# Mutating a minibinder against a YbaK domain protein

The starting design is a helical minibinder of 74 residues: SREAKIQVLKEVLGDYFEEYKDDPNNLEVLLKAVDLAARPDLSLEEKRFRFKELFKEEVKNPKTYEFFMNQFFN

Its target is a YbaK/aminoacyl-tRNA synthetase-associated domain-containing protein from Enterobacterales: MDEHAVLKLLNELDISFRYISHPEVKTVADHATFAADFPAQLLKNLLLKNSSGKHFYLYILDGNKKADLRGLALQLKESRLSFASSDELLETLGVEPGGVTPFAIPHNKVRDIRIVIDPSVSPSQPLGFHPLVNTASVCISKTNLLRLLEFYGFFPVDIQTGGMFWLLVRKAELLK

This is the structural model for those sequences.
Amino acid sequence: MDEHAVLKLLNELDISFRYISHPEVKTVADHATFAADFPAQLLKNLLLKNSSGKHFYLYILDGNKKADLRGLALQLKESRLSFASSDELLETLGVEPGGVTPFAIPHNKVRDIRIVIDPSVSPSQPLGFHPLVNTASVCISKTNLLRLLEFYGFFPVDIQTGGMFWLLVRKAELLK
Amino acid sequence: SREAKIQVLKEVLGDYFEEYKDDPNNLEVLLKAVDLAARPDLSLEEKRFRFKELFKEEVKNPKTYEFFMNQFFN
């Protein structure tokens, strides 16, 4: 699947999007050269795995939020989460580090992947994702991201706004 | 026990616990939060309210207050 196929899919799904060409982006620092004028929320897209390597998670969160893998693991009822390796990124999503995007989900043939959308992802601001190239971004609404995921057969796993409050209450109740 | 409450805080906050625990004010507030969280007589909404009041009234460093409010409730 390539950039052309991504754009064609969005049109076939009647998903409104804005296409932005930009210099190659491999890191968050690369975004800094144009981030102030970027017309969408900048996001992190992280491929995570549990301790056994049997469950993978595509975790989407605000680009400025530090990922709390321990808190996330507790909410997902996992003992531990870690980042997928470069080899696992390539095998699972066909991408290199820094290239993770929801548009890569159809590459996965063998992994149990679940989608996690962090509460920090704006419900009203356009969301920016790479369309399988790092020289462009497509901007879509959260509603349309959910439509795309549903087309792939995925429904995001619920996590709580204010997850540390809920996790603390749950863990503290076990102290009884 | 205090040790068990500290373990809960480590599990929930992870590396953030190590960052904030050296200020006695922060540690005391977090231990009180565990005590509130463990109360079987309080509803979830009452726990949420009392957490917010605890942080507002007892966290002395404004940056720490903003961090706790964001991490626990956003």

All structures and binding outcomes here are computed predictions, not measurements.

The binder's first, third, fourth and fifth helices gather around a largely hydrophobic target segment, Met164 to Leu175. Binder Glu11 and Lys47 form salt bridges with target Lys171 and Glu173, respectively. Throughout, residues numbered above 100 are the target's and the rest are the binder's.

## Trial 1: Leu44Tyr, Glu45Asn, Phe72His

Tyrosine goes in place of Leu44, asparagine in place of Glu45 and histidine in place of Phe72. On helix 4, Leu44 touches target Phe165, Trp166 and Val169, while Glu45 has no lasting partner. Phe72, on helix 5, meets Met164, Phe165 and Leu168.

The combination appears beneficial to predicted binding and is kept. The binder shifts: Tyr44 additionally reaches Arg114 and Val157, and its backbone hydrogen-bonds to Asp112. Asn45 hydrogen-bonds to the backbone of Ile113 and Phe155, while His72 retains only Met164. The wider footprint of helix 4 probably outweighs that loss.

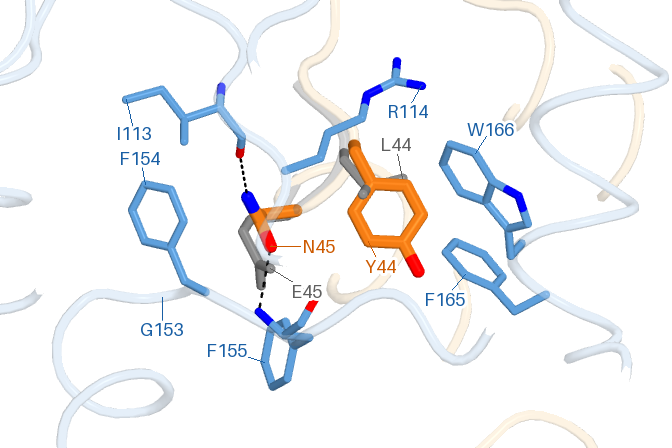
Leu44Tyr and Glu45Asn near target Ile113, Arg114 and Phe155, with the old binder laid onto the new pose (old side chains gray, new orange, target blue). The close-ups each come from a single predicted structure, whose polar contacts are dashed; the text counts only contacts that most of the models share.

## Trial 2: Tyr44His, Arg48Leu, His72Met

This trial puts histidine in place of Tyr44, leucine in place of Arg48 and methionine in place of His72. Tyr44 spans target strand and helix, Arg48 lies against Phe155 and Phe165, and His72 touches Met164.

Relative to the best design so far, predicted affinity falls sharply. No reliable pose emerges, so poorer packing by smaller residues at 44 and 48 is only a guess.

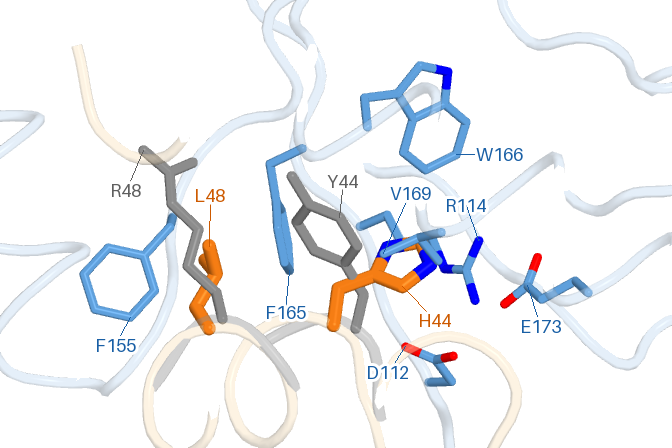
Tyr44His and Arg48Leu, laid onto the earlier pose near target Arg114, Phe155 and Phe165.

## Trial 3: Gln71Lys

Lysine goes in place of Gln71, a helix 5 residue now without steady target contact.

The variant ranks higher for predicted binding and is kept. Lys71 finds no partner either. Elsewhere Lys47 regains target Val169 and Asn45 loses Gly153, which does not clearly explain the gain.

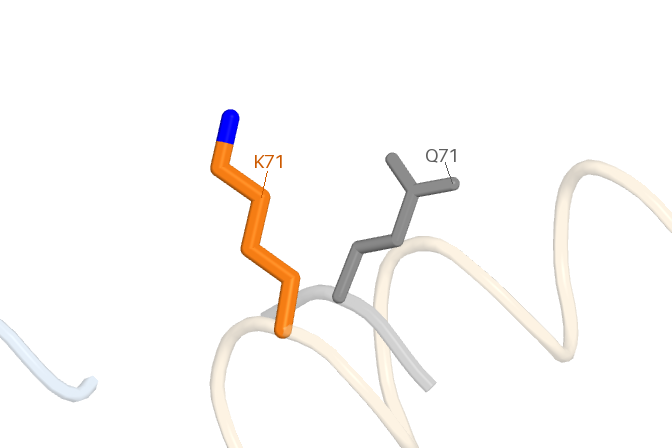
Gln71Lys, with no target residue near enough to draw.

## Trial 4: Arg48Lys, Asn70Lys

Lysine stands in place of both Arg48, which touches target Phe155 and Phe165, and Asn70, which has no regular partner.

This variant is predicted to bind far less strongly and cannot be placed confidently. Charge at 48 is conserved, so arginine's flat end may be what suits those rings.

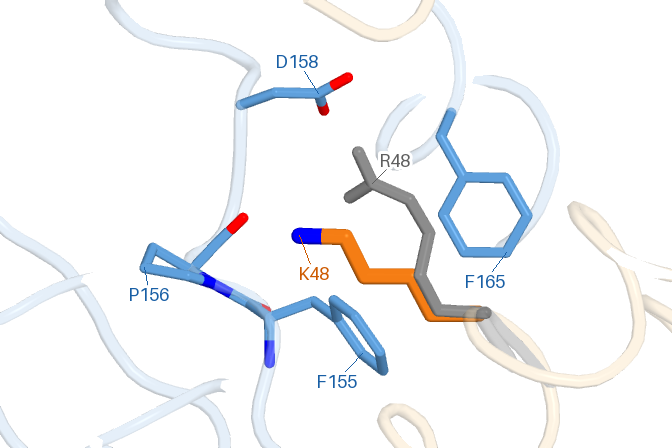
Arg48Lys, laid onto the earlier pose near target Phe155 and Phe165.

## Trial 5: Glu11Val, Asn45Met, His72Leu

Valine goes in place of Glu11, methionine in place of Asn45 and leucine in place of His72. The old residues engage target Lys171, target backbone and Met164, respectively.

Modelled binding is severely impaired, and the pose is uncertain. Nonpolar side chains cannot supply the salt bridge or hydrogen bonds, a plausible cause.

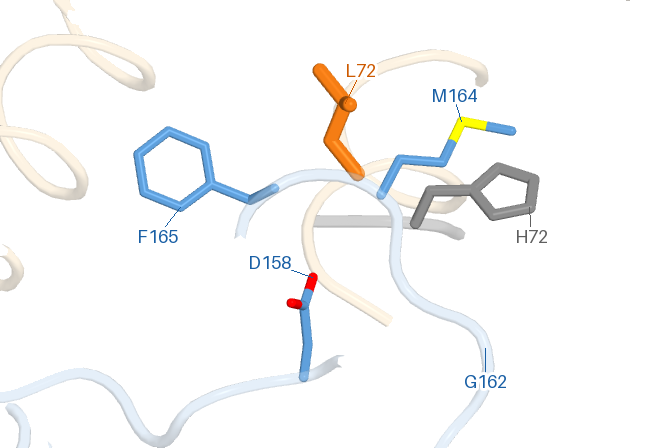
His72Leu, laid onto the earlier pose near target Met164 and Phe165.

## Trial 6: Tyr44Leu, Asn45Asp, Arg48Tyr

Helix 4 takes leucine in place of Tyr44, aspartate in place of Asn45 and tyrosine in place of Arg48, along the face meeting target Ile113, Phe155 and Phe165.

The set appears highly detrimental to predicted binding and gives no dependable pose. Aspartate lacks asparagine's hydrogen-bond donor and leucine lacks tyrosine's reach; either may contribute.

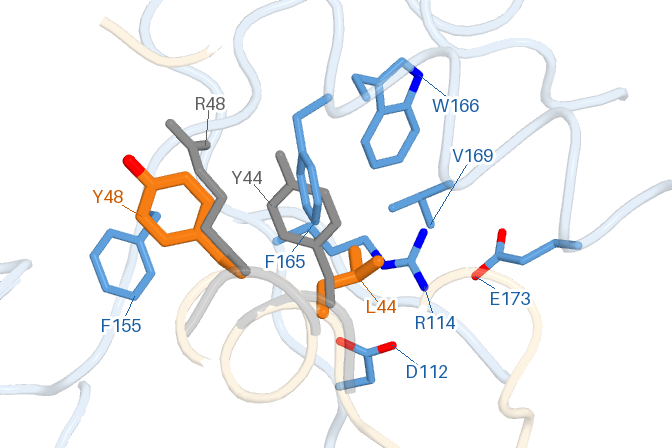
Tyr44Leu and Arg48Tyr, laid onto the earlier pose near target Arg114, Phe155 and Phe165.

## Trial 7: Lys47Gln, Phe51Leu, Lys52Ile

Glutamine goes in place of Lys47, leucine in place of Phe51 and isoleucine in place of Lys52. Lys47 pairs with target Glu173, Phe51 rests on Phe165 and Leu168, and Lys52 lacks steady contact.

These mutations greatly lower computed affinity and leave the pose unresolved. Removing the charge opposite Glu173 is one possible reason.

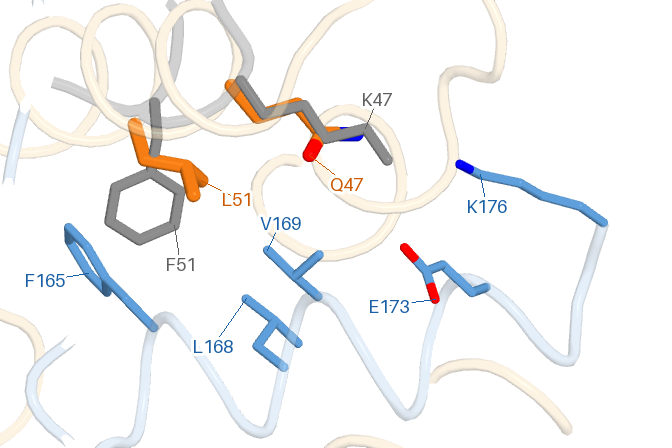
Lys47Gln and Phe51Leu near target Phe165, Leu168 and Glu173.

## Trial 8: Arg48Tyr, Phe49Arg, Asn74Gln

Tyrosine goes in place of Arg48, arginine in place of Phe49 and glutamine in place of Asn74. Arg48 touches target Phe155 and Phe165, Phe49 grazes Phe155, and terminal Asn74 has no lasting contact.

Against the best design so far, the variant ranks higher for predicted binding and is carried forward. Tyr48 meets the same rings, and the other positions remain peripheral. Aromatic packing may help, though no mutation is isolated. Trial 6's loss now points toward positions 44 and 45.

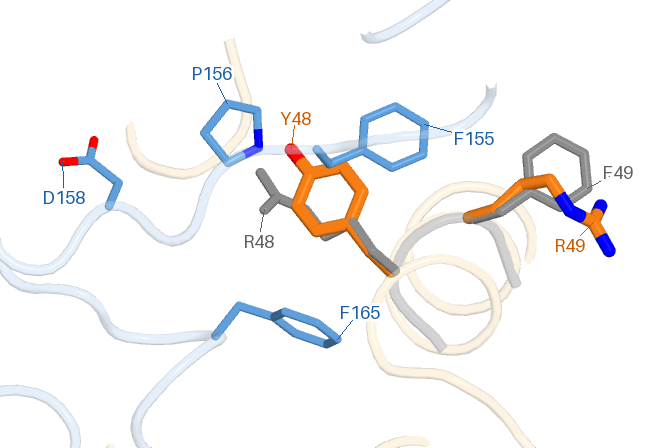
Arg48Tyr and Phe49Arg near target Phe155 and Phe165.

## Trial 9: Val12Thr, Lys47His, Phe68Ile

This variant has threonine in place of Val12, histidine in place of Lys47 and isoleucine in place of Phe68. Val12, on helix 1, contacts target Met164, Leu167 and Leu168; Lys47 pairs with Glu173; Phe68 brushes Met164.

It is expected to bind much less strongly. Thr12 brings a hydroxyl among the same nonpolar neighbors, His47 touches Val169 without a salt bridge, and Tyr44 loses its bond to Asp112. Each could be costly.

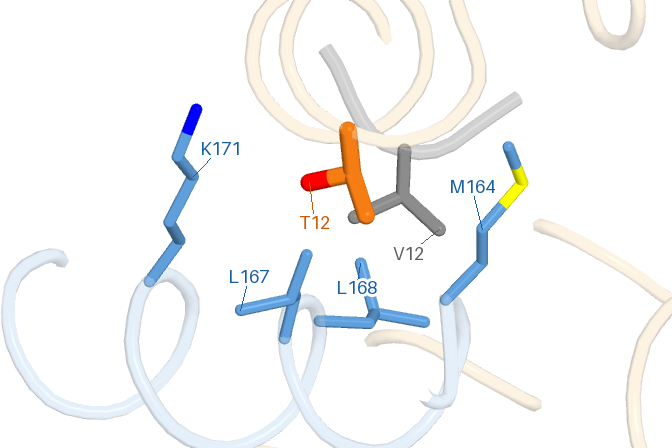
Val12Thr near target Met164, Leu167 and Leu168.

## Trial 10: Val12Met, Tyr44Phe, Phe51Ile

Methionine goes in place of Val12, phenylalanine in place of Tyr44 and isoleucine in place of Phe51, all contacts of the target's hydrophobic helix.

Predicted binding is roughly preserved, and the variant is not adopted. Met12 and Ile51 touch less, but Phe44 keeps all of tyrosine's contacts, suggesting the ring matters more than the hydroxyl.

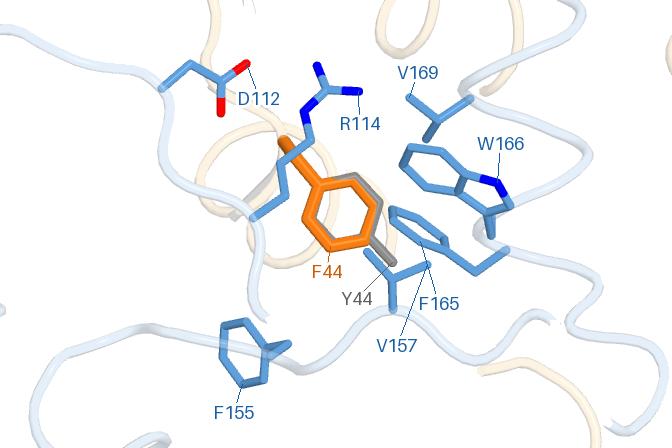
Tyr44Phe near target Arg114, Val157 and Trp166.

## Trial 11: Phe51Thr, Lys63Glu

Threonine goes in place of Phe51, which contacts target Phe165 and Leu168, and glutamate in place of Lys63, outside the interface.

The pair appears beneficial to modelled binding and is kept. Thr51 retains Phe165, while Lys71 and His72 gain backbone-to-backbone hydrogen bonds with Met164 and Phe165. A smaller residue at 51 may let helix 5 settle, although Glu63 could contribute.

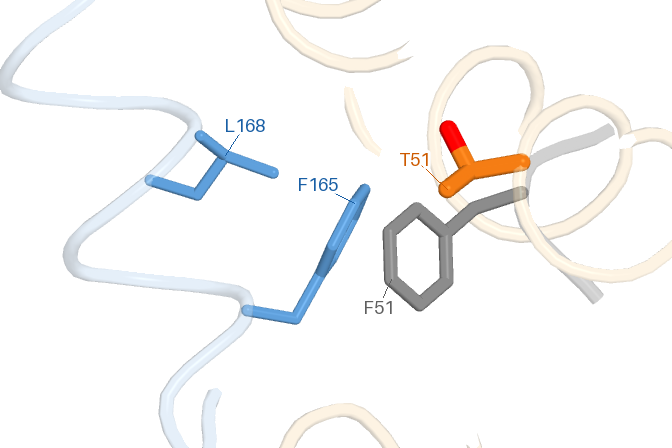
Phe51Thr near target Phe165 and Leu168.

## Trial 12: Glu53Arg, Asn70Lys

Arginine in place of Glu53 and lysine in place of Asn70 alter positions without steady target contact.

Computed affinity stays near baseline, and neither is kept. Neither new residue engages the target, and tolerance of Lys70 implicates Lys48 in trial 4.

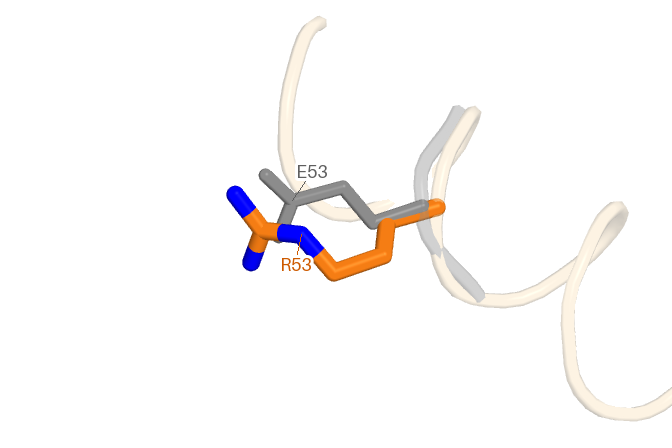
Glu53Arg, with no target residue near enough to draw.

## Trial 13: Pro40Ser

Serine goes in place of Pro40, a loop residue off the interface.

The variant ranks about equally for predicted binding and is set aside. Ser40 also stays clear of the target, while His72 trades its Phe165 hydrogen bond for contact with Met164.

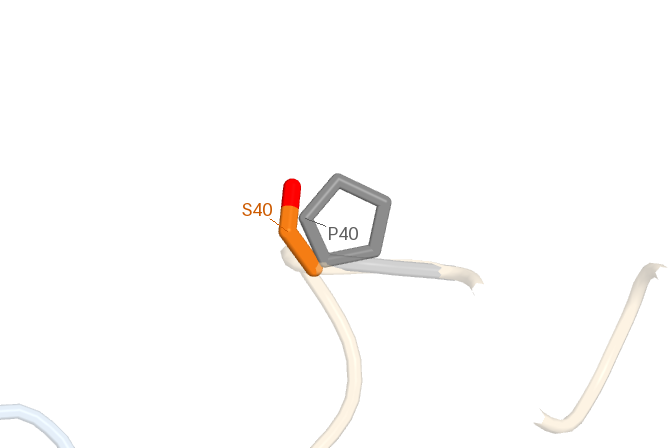
Pro40Ser, with no target residue near enough to draw.

## Trial 14: Tyr44Leu, Asn45Glu, His72Phe

Leucine in place of Tyr44, glutamate in place of Asn45 and phenylalanine in place of His72 reverse trial 1. The outgoing residues' partners include target Arg114, Ile113 and Phe165, respectively.

The variant is predicted to bind far less strongly. Phe72 recovers broad packing, but Leu44 touches only Val169 and Glu45 disengages. Helix 5 apparently cannot compensate for helix 4.

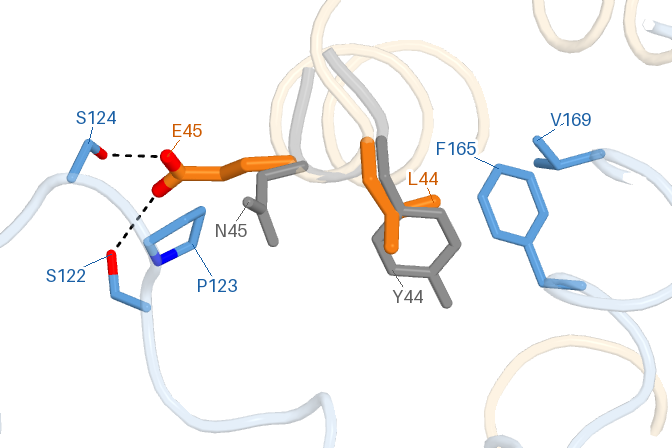
Tyr44Leu and Asn45Glu near target Pro123, Phe165 and Val169, with the old binder laid onto the new pose.

## Trial 15: Ala33Gly, Lys47Thr, Tyr48Phe

Glycine goes in place of Ala33, threonine in place of Lys47 and phenylalanine in place of Tyr48. Ala33 skims target Leu168, Lys47 pairs with Glu173 near the like-charged Arg114, and Tyr48 meets Phe155 and Phe165.

Modelled binding is greatly impaired. Phe48 keeps both partners, but Thr47 forms no salt bridge, and Ala37 and Ala38 lose contacts. The missing charge, or glycine loosening helix 3, may be responsible.

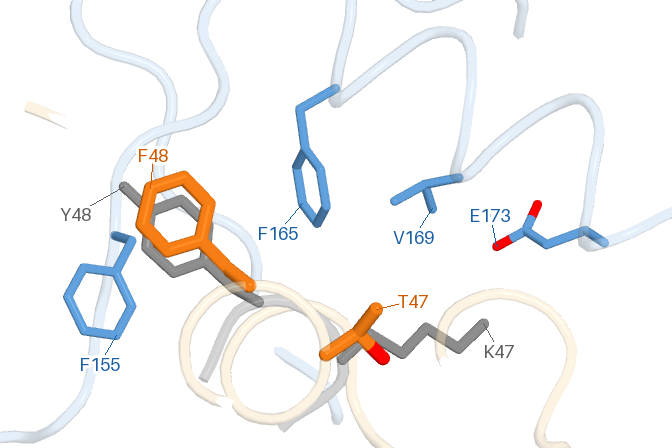
Tyr48Phe and Lys47Thr near target Phe155, Phe165 and Glu173.

## Trial 16: Val12Met, Ser43Tyr, Gln74Thr

Methionine goes in place of Val12, tyrosine in place of Ser43 and threonine in place of Gln74. Val12 touches target Leu167 and Leu168, loop residue Ser43 meets Asp112, and Gln74 grazes Thr161 and Gly162.

The set appears strongly detrimental to predicted binding. Met12 adds Met164 and Tyr43 reaches Val110 and Arg111, yet helix 5 loses its backbone bonds to the target. Added bulk may displace it.

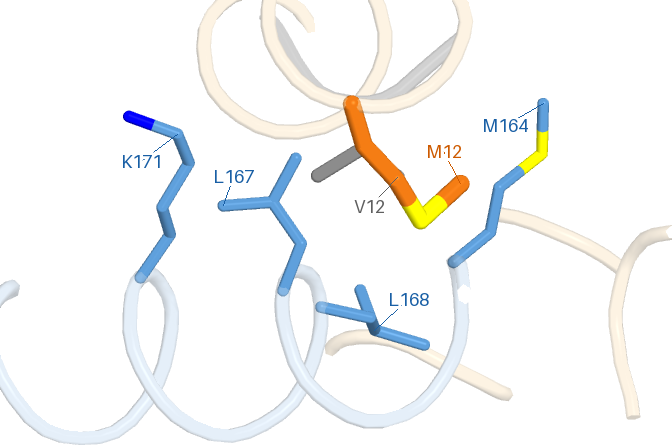
Val12Met near target Met164, Leu167 and Leu168.

## The resulting design and what the target wants

The overall best comes from trial 11 and includes the mutations of trials 1, 3 and 8. It has a confidently modelled interface and far better predicted binding than the start: SREAKIQVLKEVLGDYFEEYKDDPNNLEVLLKAVDLAARPDLSYNEKYRRTKELFKEEVKNPETYEFFMNKHFQ

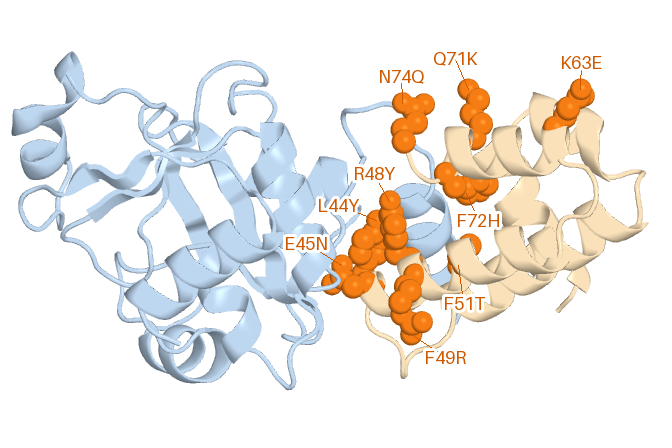
The final complex, target pale blue and binder pale orange, with side chains that differ from the start as orange spheres.

The predictions favor an interface led by binder helix 4: an aromatic ring at 44 between target strand and helix, asparagine at 45 for target backbone, lysine at 47 opposite Glu173, and tyrosine at 48 against Phe155 and Phe165. Threonine suffices at 51. Binder Glu11, the small nonpolar Val12, Ala37 and Ala38, and the backbone at 71 and 72 complete the site.

They disfavor shrinking position 44, making 45 acidic or nonpolar, removing the charge at 47, and adding bulk at 12 and 43 together. Because most mutations come in groups, these preferences remain inferences.